Editing a minibinder against a bacterial mRNA interferase

The target is a bacterial mRNA interferase, or possibly one domain of it: MNRGDVYWVNLDPTTGSEINKLRPCVLVGATPINQARRTVVVVPLSTSATARPPITISVSCLGKQVTAVCDQIRTVDKSRLKNVAGSLSDKDLNALDDGLRQILCL

The starting design is a 72-residue minibinder: GEEEEEEDVEITPELIAEMEALAAELFAARGKGPKERRAFKKLSKKVRKNRKFLQVALAFLGDYRQEMLADQ

Predicted starting complex, target first:
Amino acid sequence: MNRGDVYWVNLDPTTGSEINKLRPCVLVGATPINQARRTVVVVPLSTSATARPPITISVSCLGKQVTAVCDQIRTVDKSRLKNVAGSLSDKDLNALDDGLRQILCL
Amino acid sequence: GEEEEEEDVEITPELIAEMEALAAELFAARGKGPKERRAFKKLSKKVRKNRKFLQVALAFLGDYRQEMLADQ
């Protein structure tokens, strides 16, 4: 689970008999920590949102431009990660880092 | 030639432990005013030095938000 990998992730807090919707999410935490822990930190990707940096950043994934929703950054259990959907380029990861710095005031 | 600001630092166990401790201090100080601001400043200062430090910090700060008065 490398930083910049995109997974289909179940973000729905309700499970059980309901139909779960998977959302593509990019792993933004350092790779060694992703590998060592039961949780990872992700930023969801939206195919319908318009990018308005720094809150939402346009990135290339899934064969098209999608929007990383930086203000929805969150910790998820690895069991919620389903299939690999792709990965972001270093350029897009750097842009995402810049947006996250601003949103988190780091 | 421009000066290169981003060195290729290694993410060592020592760095991970340091960042984890800073994040834990921040979460423990959450809602405590001056203590939270001080803990945040220590973390932010470290994170600003290198993009790799940000990546380590993000692994521990996924759910951190400054306390906000959202429902007044």
């Amino acid at each position: 689970m490398n930083r910049g990998d995109v997974y289909w992730v179940n973000l729905d807090p309700t499970t059980g008999s309901e139909i779960n919707k998977l959302r593509p999410c990019v792993l933004v935490g350092a790779t060694p920590i992703n590998q060592a822990r039961r949780t990872v930190v992700v930023v969801p990707l939206s195919t319908s949102a318009t990018a308005r940096p720094p809150i939402t950043i346009s990135v290339s994934c899934l064969g098209k431009q999608v929007t990383a929703v930086c203000d929805q950054i969150r910790t998820v259990d690895k069991s919620r990660l389903k299939n690999v959907a792709g990965s972001l380029s270093d350029k897009d990861l750097n842009a995402l880092d810049d947006g996250l710095r601003q949103i988190l005031c780091l | 030639g421009e000066e290169e600001e981003e060195e290729d630092v290694e993410i060592t166990p020592e760095l991970i432990a340091e960042m984890e401790a800073l994040a834990a201090e921040l979460f423990a100080a959450r809602g405590k005013g001056p203590k939270e601001r001080r803990a945040f400043k220590k973390l932010s200062k470290k994170v600003r030095k290198n993009r790799k430090f940000l990546q380590v910090a993000l692994a521990f700060l996924g759910d951190y938000r400054q306390e906000m008065l959202a429902d007044q």

The site includes hydrophobic target residues at Val28, Ala30, Pro32 and Ile33, a helix carrying Asp97, Leu100 and Arg101, a tail ending in Cys105 and Leu106, and a stretch from Asp71 to Thr75. The binder's third helix lies across it, supported by the first two. All structures here come from modelling, and every effect on binding is computed from them, not measured. Each variant is compared with the parent, the best binder so far.

Q: What does Asn50→Ser do?

A: Predicted affinity is essentially unchanged, so the parent stays. This binder loop residue only grazes target Arg101, and serine makes no lasting contact. Binder Arg65 also loses its hydrogen bond to target Asp71, at no evident cost.

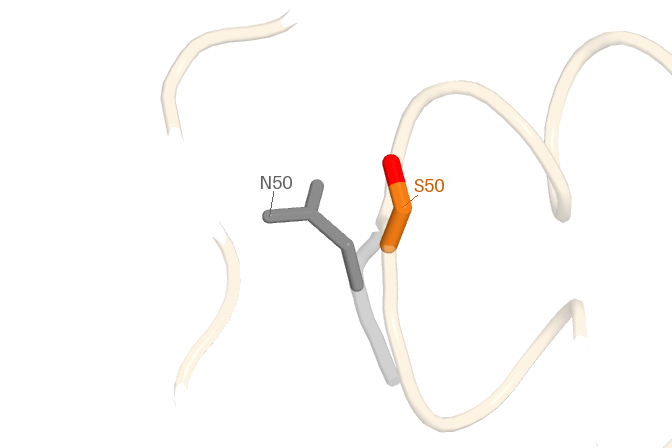
Asn50→Ser, with the old side chain gray and the new one orange; target residues, blue in close-ups, are too distant to appear here. Throughout, dashed lines are the polar contacts of just the one model drawn; the description keeps to bonds found in a majority of the models.

Q: What about Leu58→Val, in the third helix?

A: The predicted effect is neutral, and the edit is not kept. Leucine touches target Val28 and Leu100, whereas the shorter valine reaches only Val28. The Leu100 contact seems dispensable.

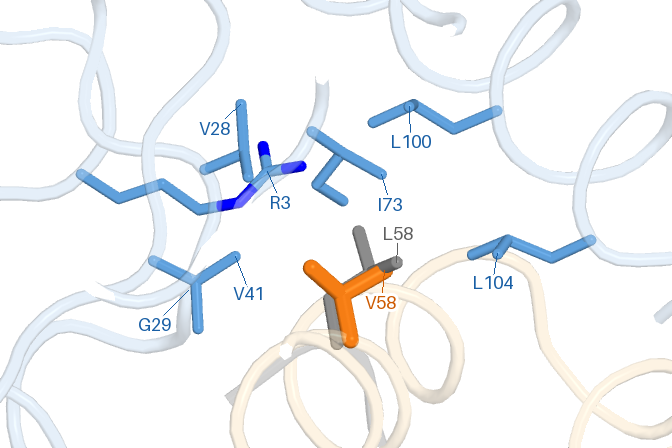
Leu58→Val with target Val28, Leu100 and Leu104.

Q: How does Gln55→Leu fare?

A: It is expected to reduce affinity sharply. In the parent, this third-helix glutamine rests against target Arg3 and Ala30 and shares a backbone hydrogen bond with Ala30. The variant cannot be placed reliably on the target. Leucine has the same backbone groups, so the likelier problem is a nonpolar side chain beside a charged arginine.

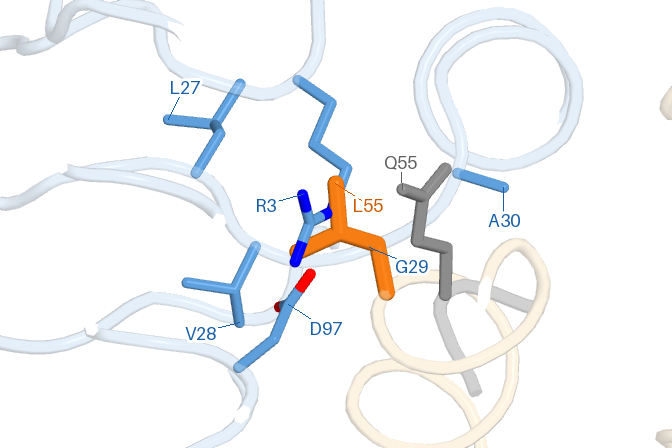
Gln55→Leu, laid onto the parent's pose, with target Arg3 and Ala30.

Q: What happens with Ala59→Asp?

A: The predicted effect is strongly negative, with no dependable binding pose. The third-helix alanine sits against target Ile33, and burying a charge against that hydrophobic side chain is probably costly.

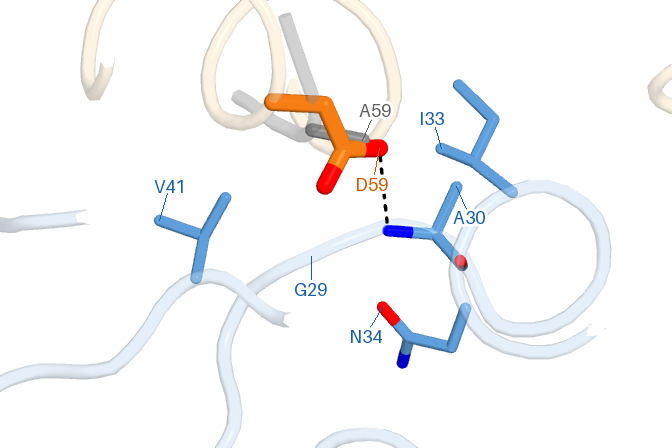
Ala59→Asp with target Ala30, Ile33 and Val41.

Q: And Val47→Ala + Arg51→Met + Asp63→Glu?

A: Expected affinity falls steeply, and the pose becomes uncertain. In the parent, Val47 meets target Arg101 and Leu106, Arg51 forms salt bridges with target Asp97 and Asp98, and Asp63 hydrogen-bonds to the backbone of target Thr75. Methionine cannot form salt bridges and glutamate may overreach, but no edit is isolated.

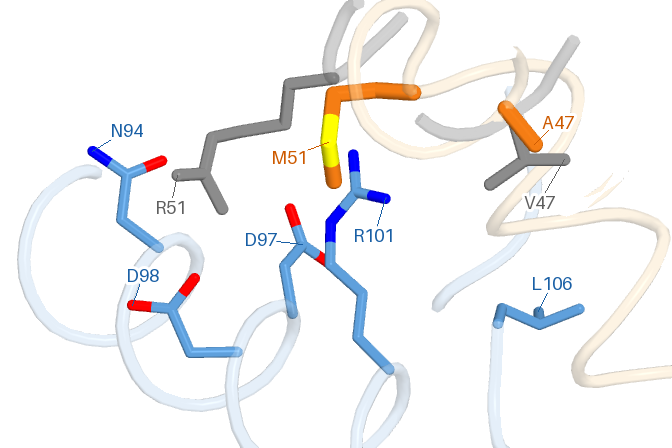
Arg51→Met and Val47→Ala on the parent's pose, with target Asp97, Asp98 and Leu106.

Q: What comes of Ile16→Phe + Ser44→Ala + Lys52→Asn?

A: Together they are expected to reduce affinity greatly. The parent's Ile16, in the first helix, leans on target Ile33, while its Ser44 skims the target's tail and its Lys52 has no steady partner. A bulky ring may fit poorly beside target Ile33, though without a trustworthy pose this is conjecture.

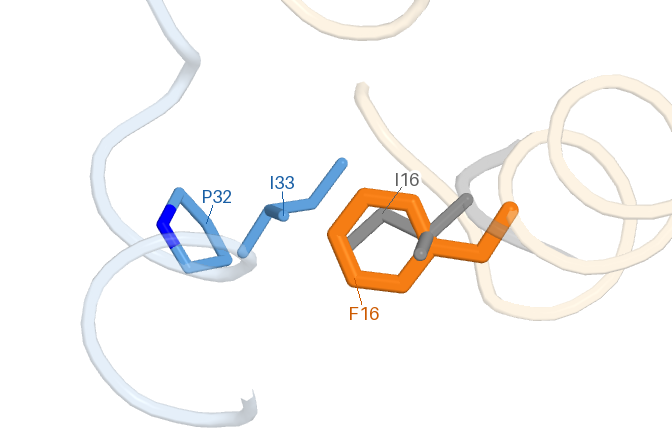
Ile16→Phe with target Pro32 and Ile33.

Q: What does Phe40→His do in the second helix?

A: The predicted effect is positive, and this variant becomes the parent. Phenylalanine lies against target Cys105 and Leu106. Histidine keeps the Cys105 contact and hydrogen-bonds to the backbone of target Leu104 and Cys105. Backbone groups at a helix end often lack partners, which may be why a polar ring suits this spot. Binder Val47 meanwhile loosens its hold on target Arg101 and Leu106, and binder Leu43 picks up Leu106.

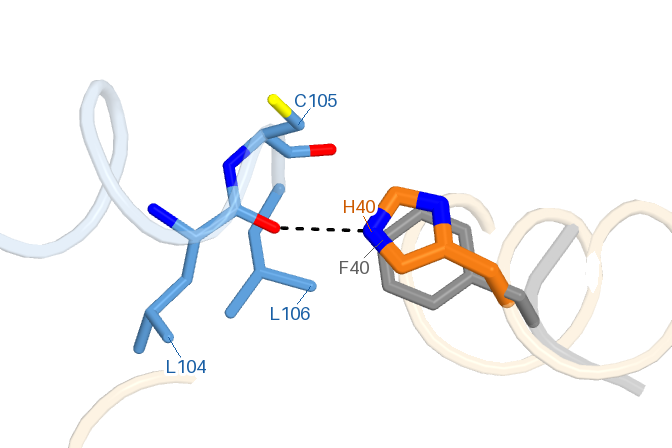
Phe40→His with target Leu104, Cys105 and Leu106.

Q: How about Leu54→Phe, in the third helix?

A: Expected affinity holds level, so the parent is unchanged. Leucine contacts target Asp97 and Arg101, and the larger ring also reaches target Leu100 and Leu106. Extra contacts do not automatically make a better design.

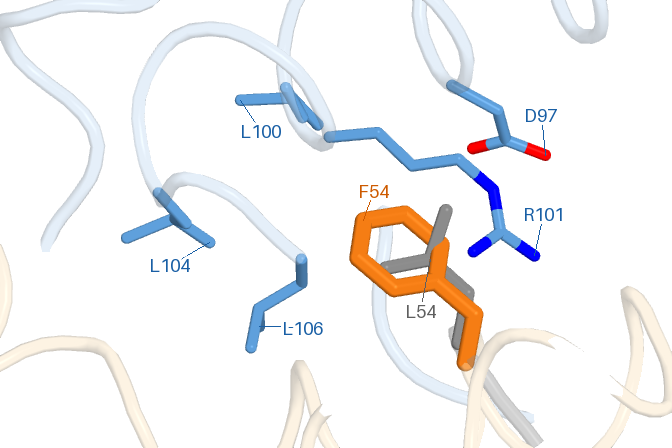
Leu54→Phe with target Asp97, Leu100, Arg101 and Leu106.

Q: What follows from Leu61→Met + Gly62→Ser + Asp63→Phe?

A: The predicted effect is heavily negative, and no reliable pose emerges. The parent's Leu61 only brushes the target, but its Gly62 and Asp63 hydrogen-bond to the backbone of target Arg74 and Thr75, respectively. Serine may crowd that close approach, and phenylalanine cannot replace aspartate's bond, but the blame cannot be apportioned.

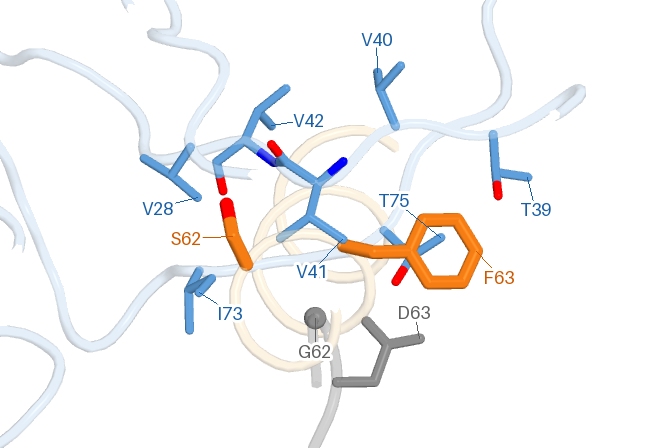
Asp63→Phe and Gly62→Ser on the parent's pose, with target Val41, Ile73 and Thr75.

Q: What does Arg65→Val do in the third helix?

A: No real change in affinity is predicted, and the edit is dropped. Arginine touches target Ile103 and Leu104, valine touches target Ile73 and Leu104, and binder Leu69 gains target Asp71. It looks like an even trade.

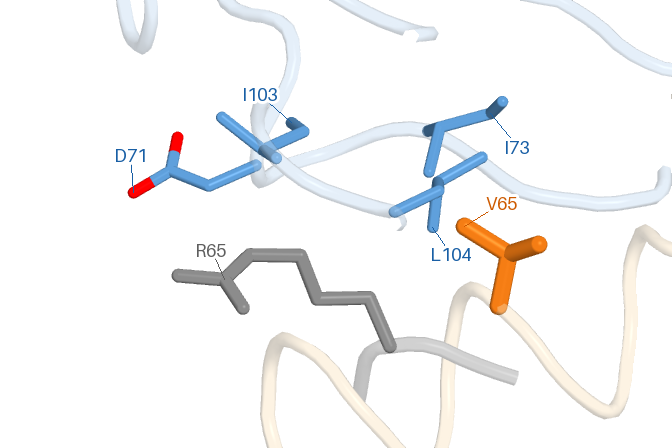
Arg65→Val with target Ile73, Ile103 and Leu104.

Q: And Val47→Ala + Leu54→Phe + Ala59→Ser?

A: This combination is expected to enhance affinity, and all three edits join His40 in the new parent. Where valine had little contact, Ala47 touches target Leu106 and hydrogen-bonds through its backbone to target Arg101. Phe54 extends its position's reach to target Leu106. Ser59 stays against target Ile33 and adds a hydrogen bond to the backbone of target Ala30. Binder Ser44 also bonds to the backbone of target Cys105. Since Leu54→Phe alone is neutral, the gain appears to need at least one of its companions.

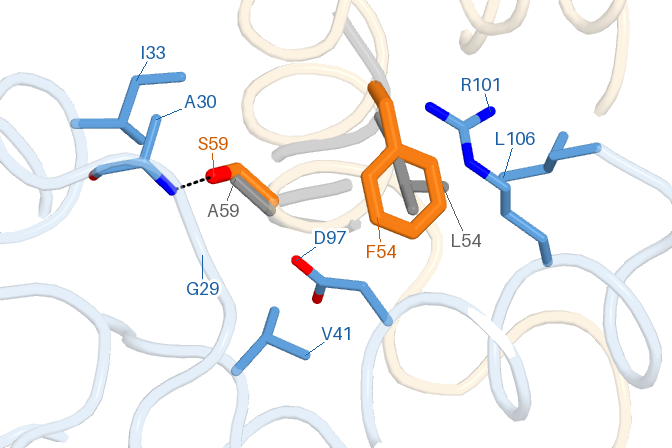
Leu54→Phe and Ala59→Ser with target Ala30, Ile33, Arg101 and Leu106.

Q: How does Asn50→Tyr + Arg51→Tyr + Asp63→Ile fare?

A: A large reduction in affinity is expected, with the binder's placement unresolved. The parent's Asn50 is peripheral, but its Arg51 bonds to target Asn94 and Asp97, and its Asp63 to target Thr75. Losing those charged side chains is a plausible cause, though neither is tested alone.

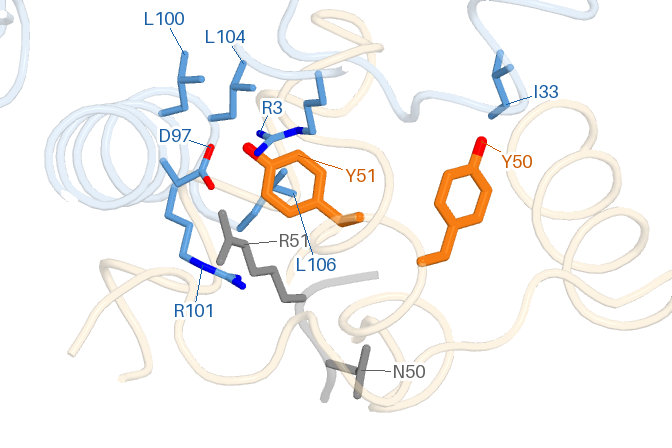
Arg51→Tyr and Asn50→Tyr on the parent's pose, with target Asp97 and Arg101.

Q: What happens with the reversal Phe54→Leu?

A: The predicted effect is negative. Leucine keeps target Asp97 and Arg101 but loses target Leu106, and binder Arg48 loses its hydrogen bond to that residue's backbone. The ring therefore helps alongside binder Ala47 and Ser59, despite being neutral without them.

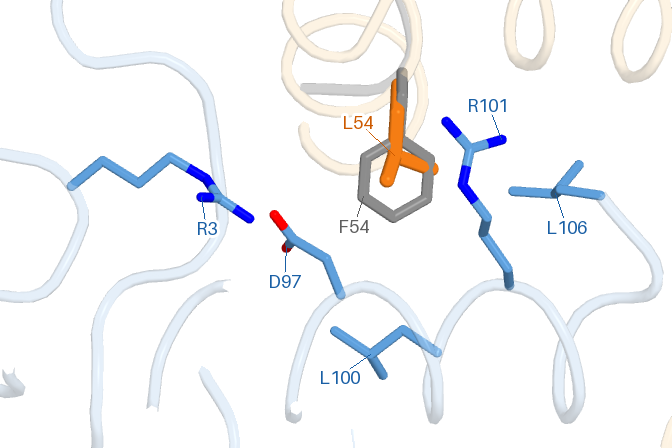
Phe54→Leu with target Asp97, Arg101 and Leu106.

Q: What about Ile16→Pro?

A: It is expected to reduce affinity severely, and the variant has no credible pose. Proline removes the isoleucine that meets target Ile33 and, lacking a backbone amide hydrogen, may also disrupt the binder's first helix.

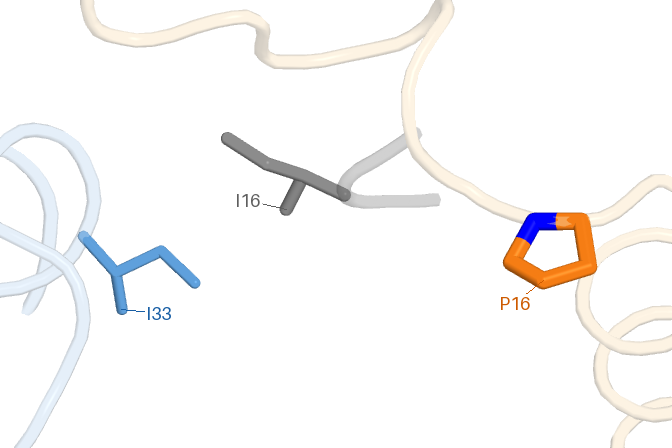
Ile16→Pro on the parent's pose, with target Ile33.

Q: What comes of Ile16→Tyr + Ser59→Tyr + Gln66→Lys?

A: The predicted effect is strongly negative, and the pose is uncertain. The parent's Ile16 and Ser59 both touch target Ile33, while its Gln66 hardly reaches the target. Two tyrosines may overcrowd the space around Ile33, but the edits cannot be judged separately.

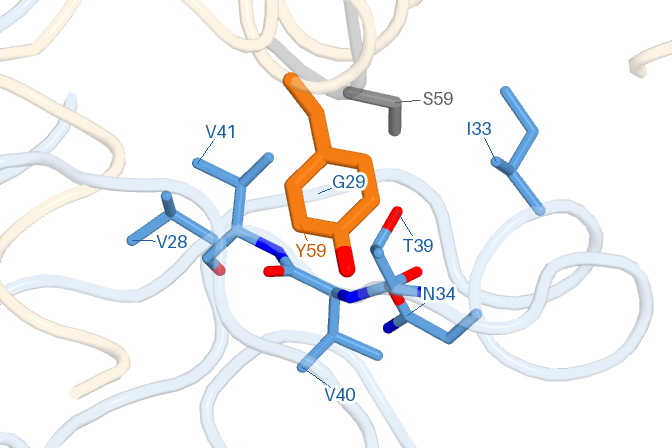
Ser59→Tyr on the parent's pose, with target Val28, Ile33 and Val41.

Q: What does Ile11→Ala do?

A: It is expected to reduce affinity. From a binder loop, isoleucine covers target Pro32, which alanine scarcely reaches. The lost hydrophobic contact is the likely reason.

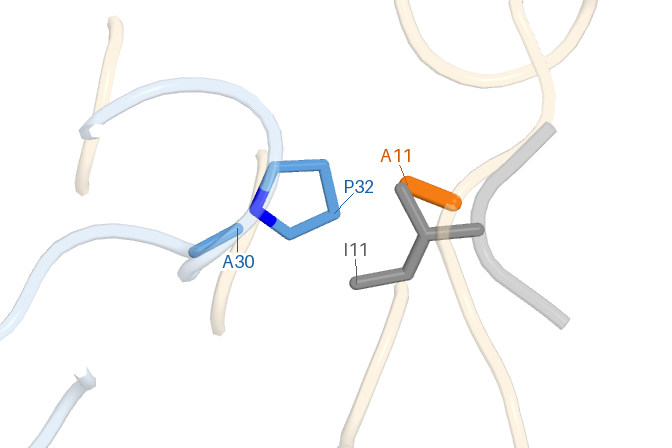
Ile11→Ala with target Ala30 and Pro32.

Q: And Ala47→Val + Phe54→Ser + Arg65→Phe?

A: Their combined predicted effect is negative. Val47 loses the backbone hydrogen bond to target Arg101, and Ser54 gives up target Asp97 and Leu106. Phe65 settles against target Leu104 and Leu106, improving on arginine's faint contacts, but the gains apparently do not cover the losses.

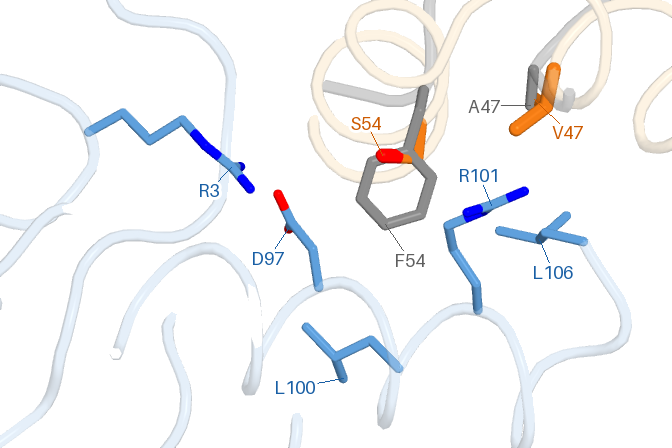
Phe54→Ser and Ala47→Val with target Asp97, Arg101 and Leu106.

Q: How does Ile11→Leu fare?

A: Affinity is expected to drop. Both side chains contact target Pro32, so the contacts do not explain the difference.

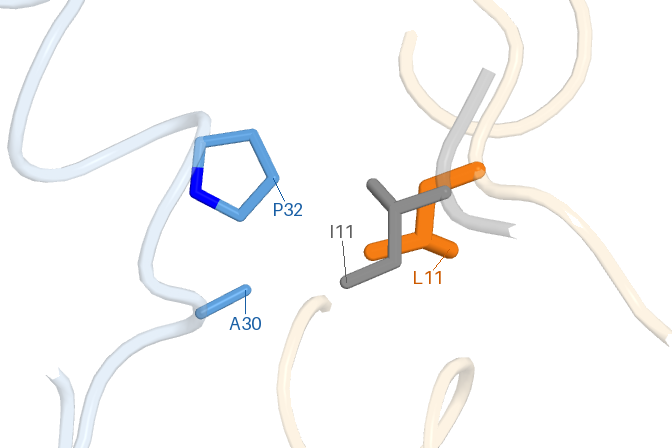
Ile11→Leu with target Ala30 and Pro32.

Q: What happens with Arg65→Ala?

A: The predicted effect is positive, and the edit is kept. In this parent, arginine only grazes target Ile103 and Leu104, whereas alanine sits against Leu104. Binder Asp63 gains a backbone hydrogen bond to target Thr75 and binder Leu69 meets target Asp71, though some contacts with target Leu106 are lost. A small, helix-favoring residue may let this stretch seat better. The new contacts are an incomplete explanation, since similar ones appear in the valine and phenylalanine variants at this position.

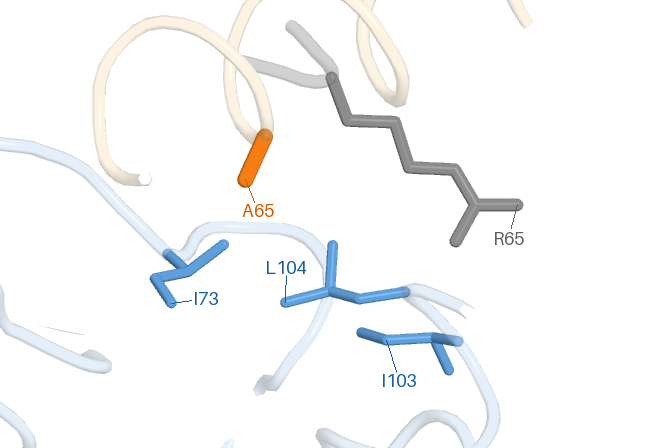
Arg65→Ala with target Ile73, Ile103 and Leu104.

The best design overall carries Phe40→His + Val47→Ala + Leu54→Phe + Ala59→Ser + Arg65→Ala. Its interface is modelled with confidence, and its predicted binding is far better than that of the starting design.

Its sequence is: GEEEEEEDVEITPELIAEMEALAAELFAARGKGPKERRAHKKLSKKARKNRKFFQVALSFLGDYAQEMLADQ

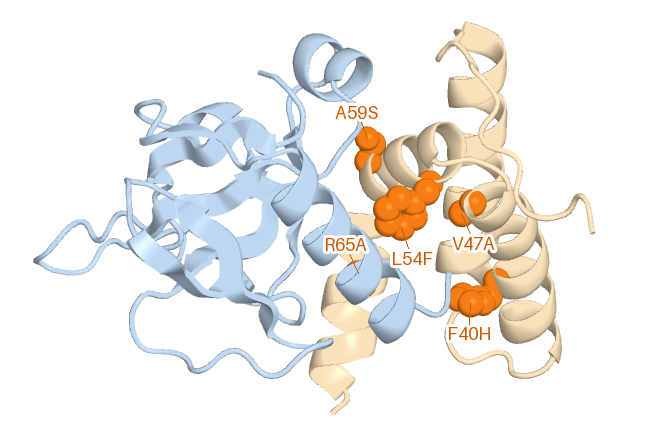
The final complex, with the target pale blue, the binder pale orange and the side chains that differ from the start as orange spheres.

What does this target want from a binder? Around target Ala30, Pro32 and Ile33, the predictions favor isoleucine at binder positions 11 and 16, glutamine at 55 and a small residue at 59, supported by binder Val56 and Phe60. Along the target's last helix and tail, they favor a hydrogen-bonding histidine at binder position 40, alanine at 65, and phenylalanine at 54 in company with Ala47 and Ser59. They also favor keeping binder Arg51 near target Asn94 and binder Asp63 beside target Thr75, although that evidence comes only from combined edits.

The predictions argue against alanine or leucine at binder position 11, proline at 16, leucine at 55 and aspartate at 59. More tentatively, they argue against crowding target Ile33 with added aromatic rings at binder positions 16 and 59.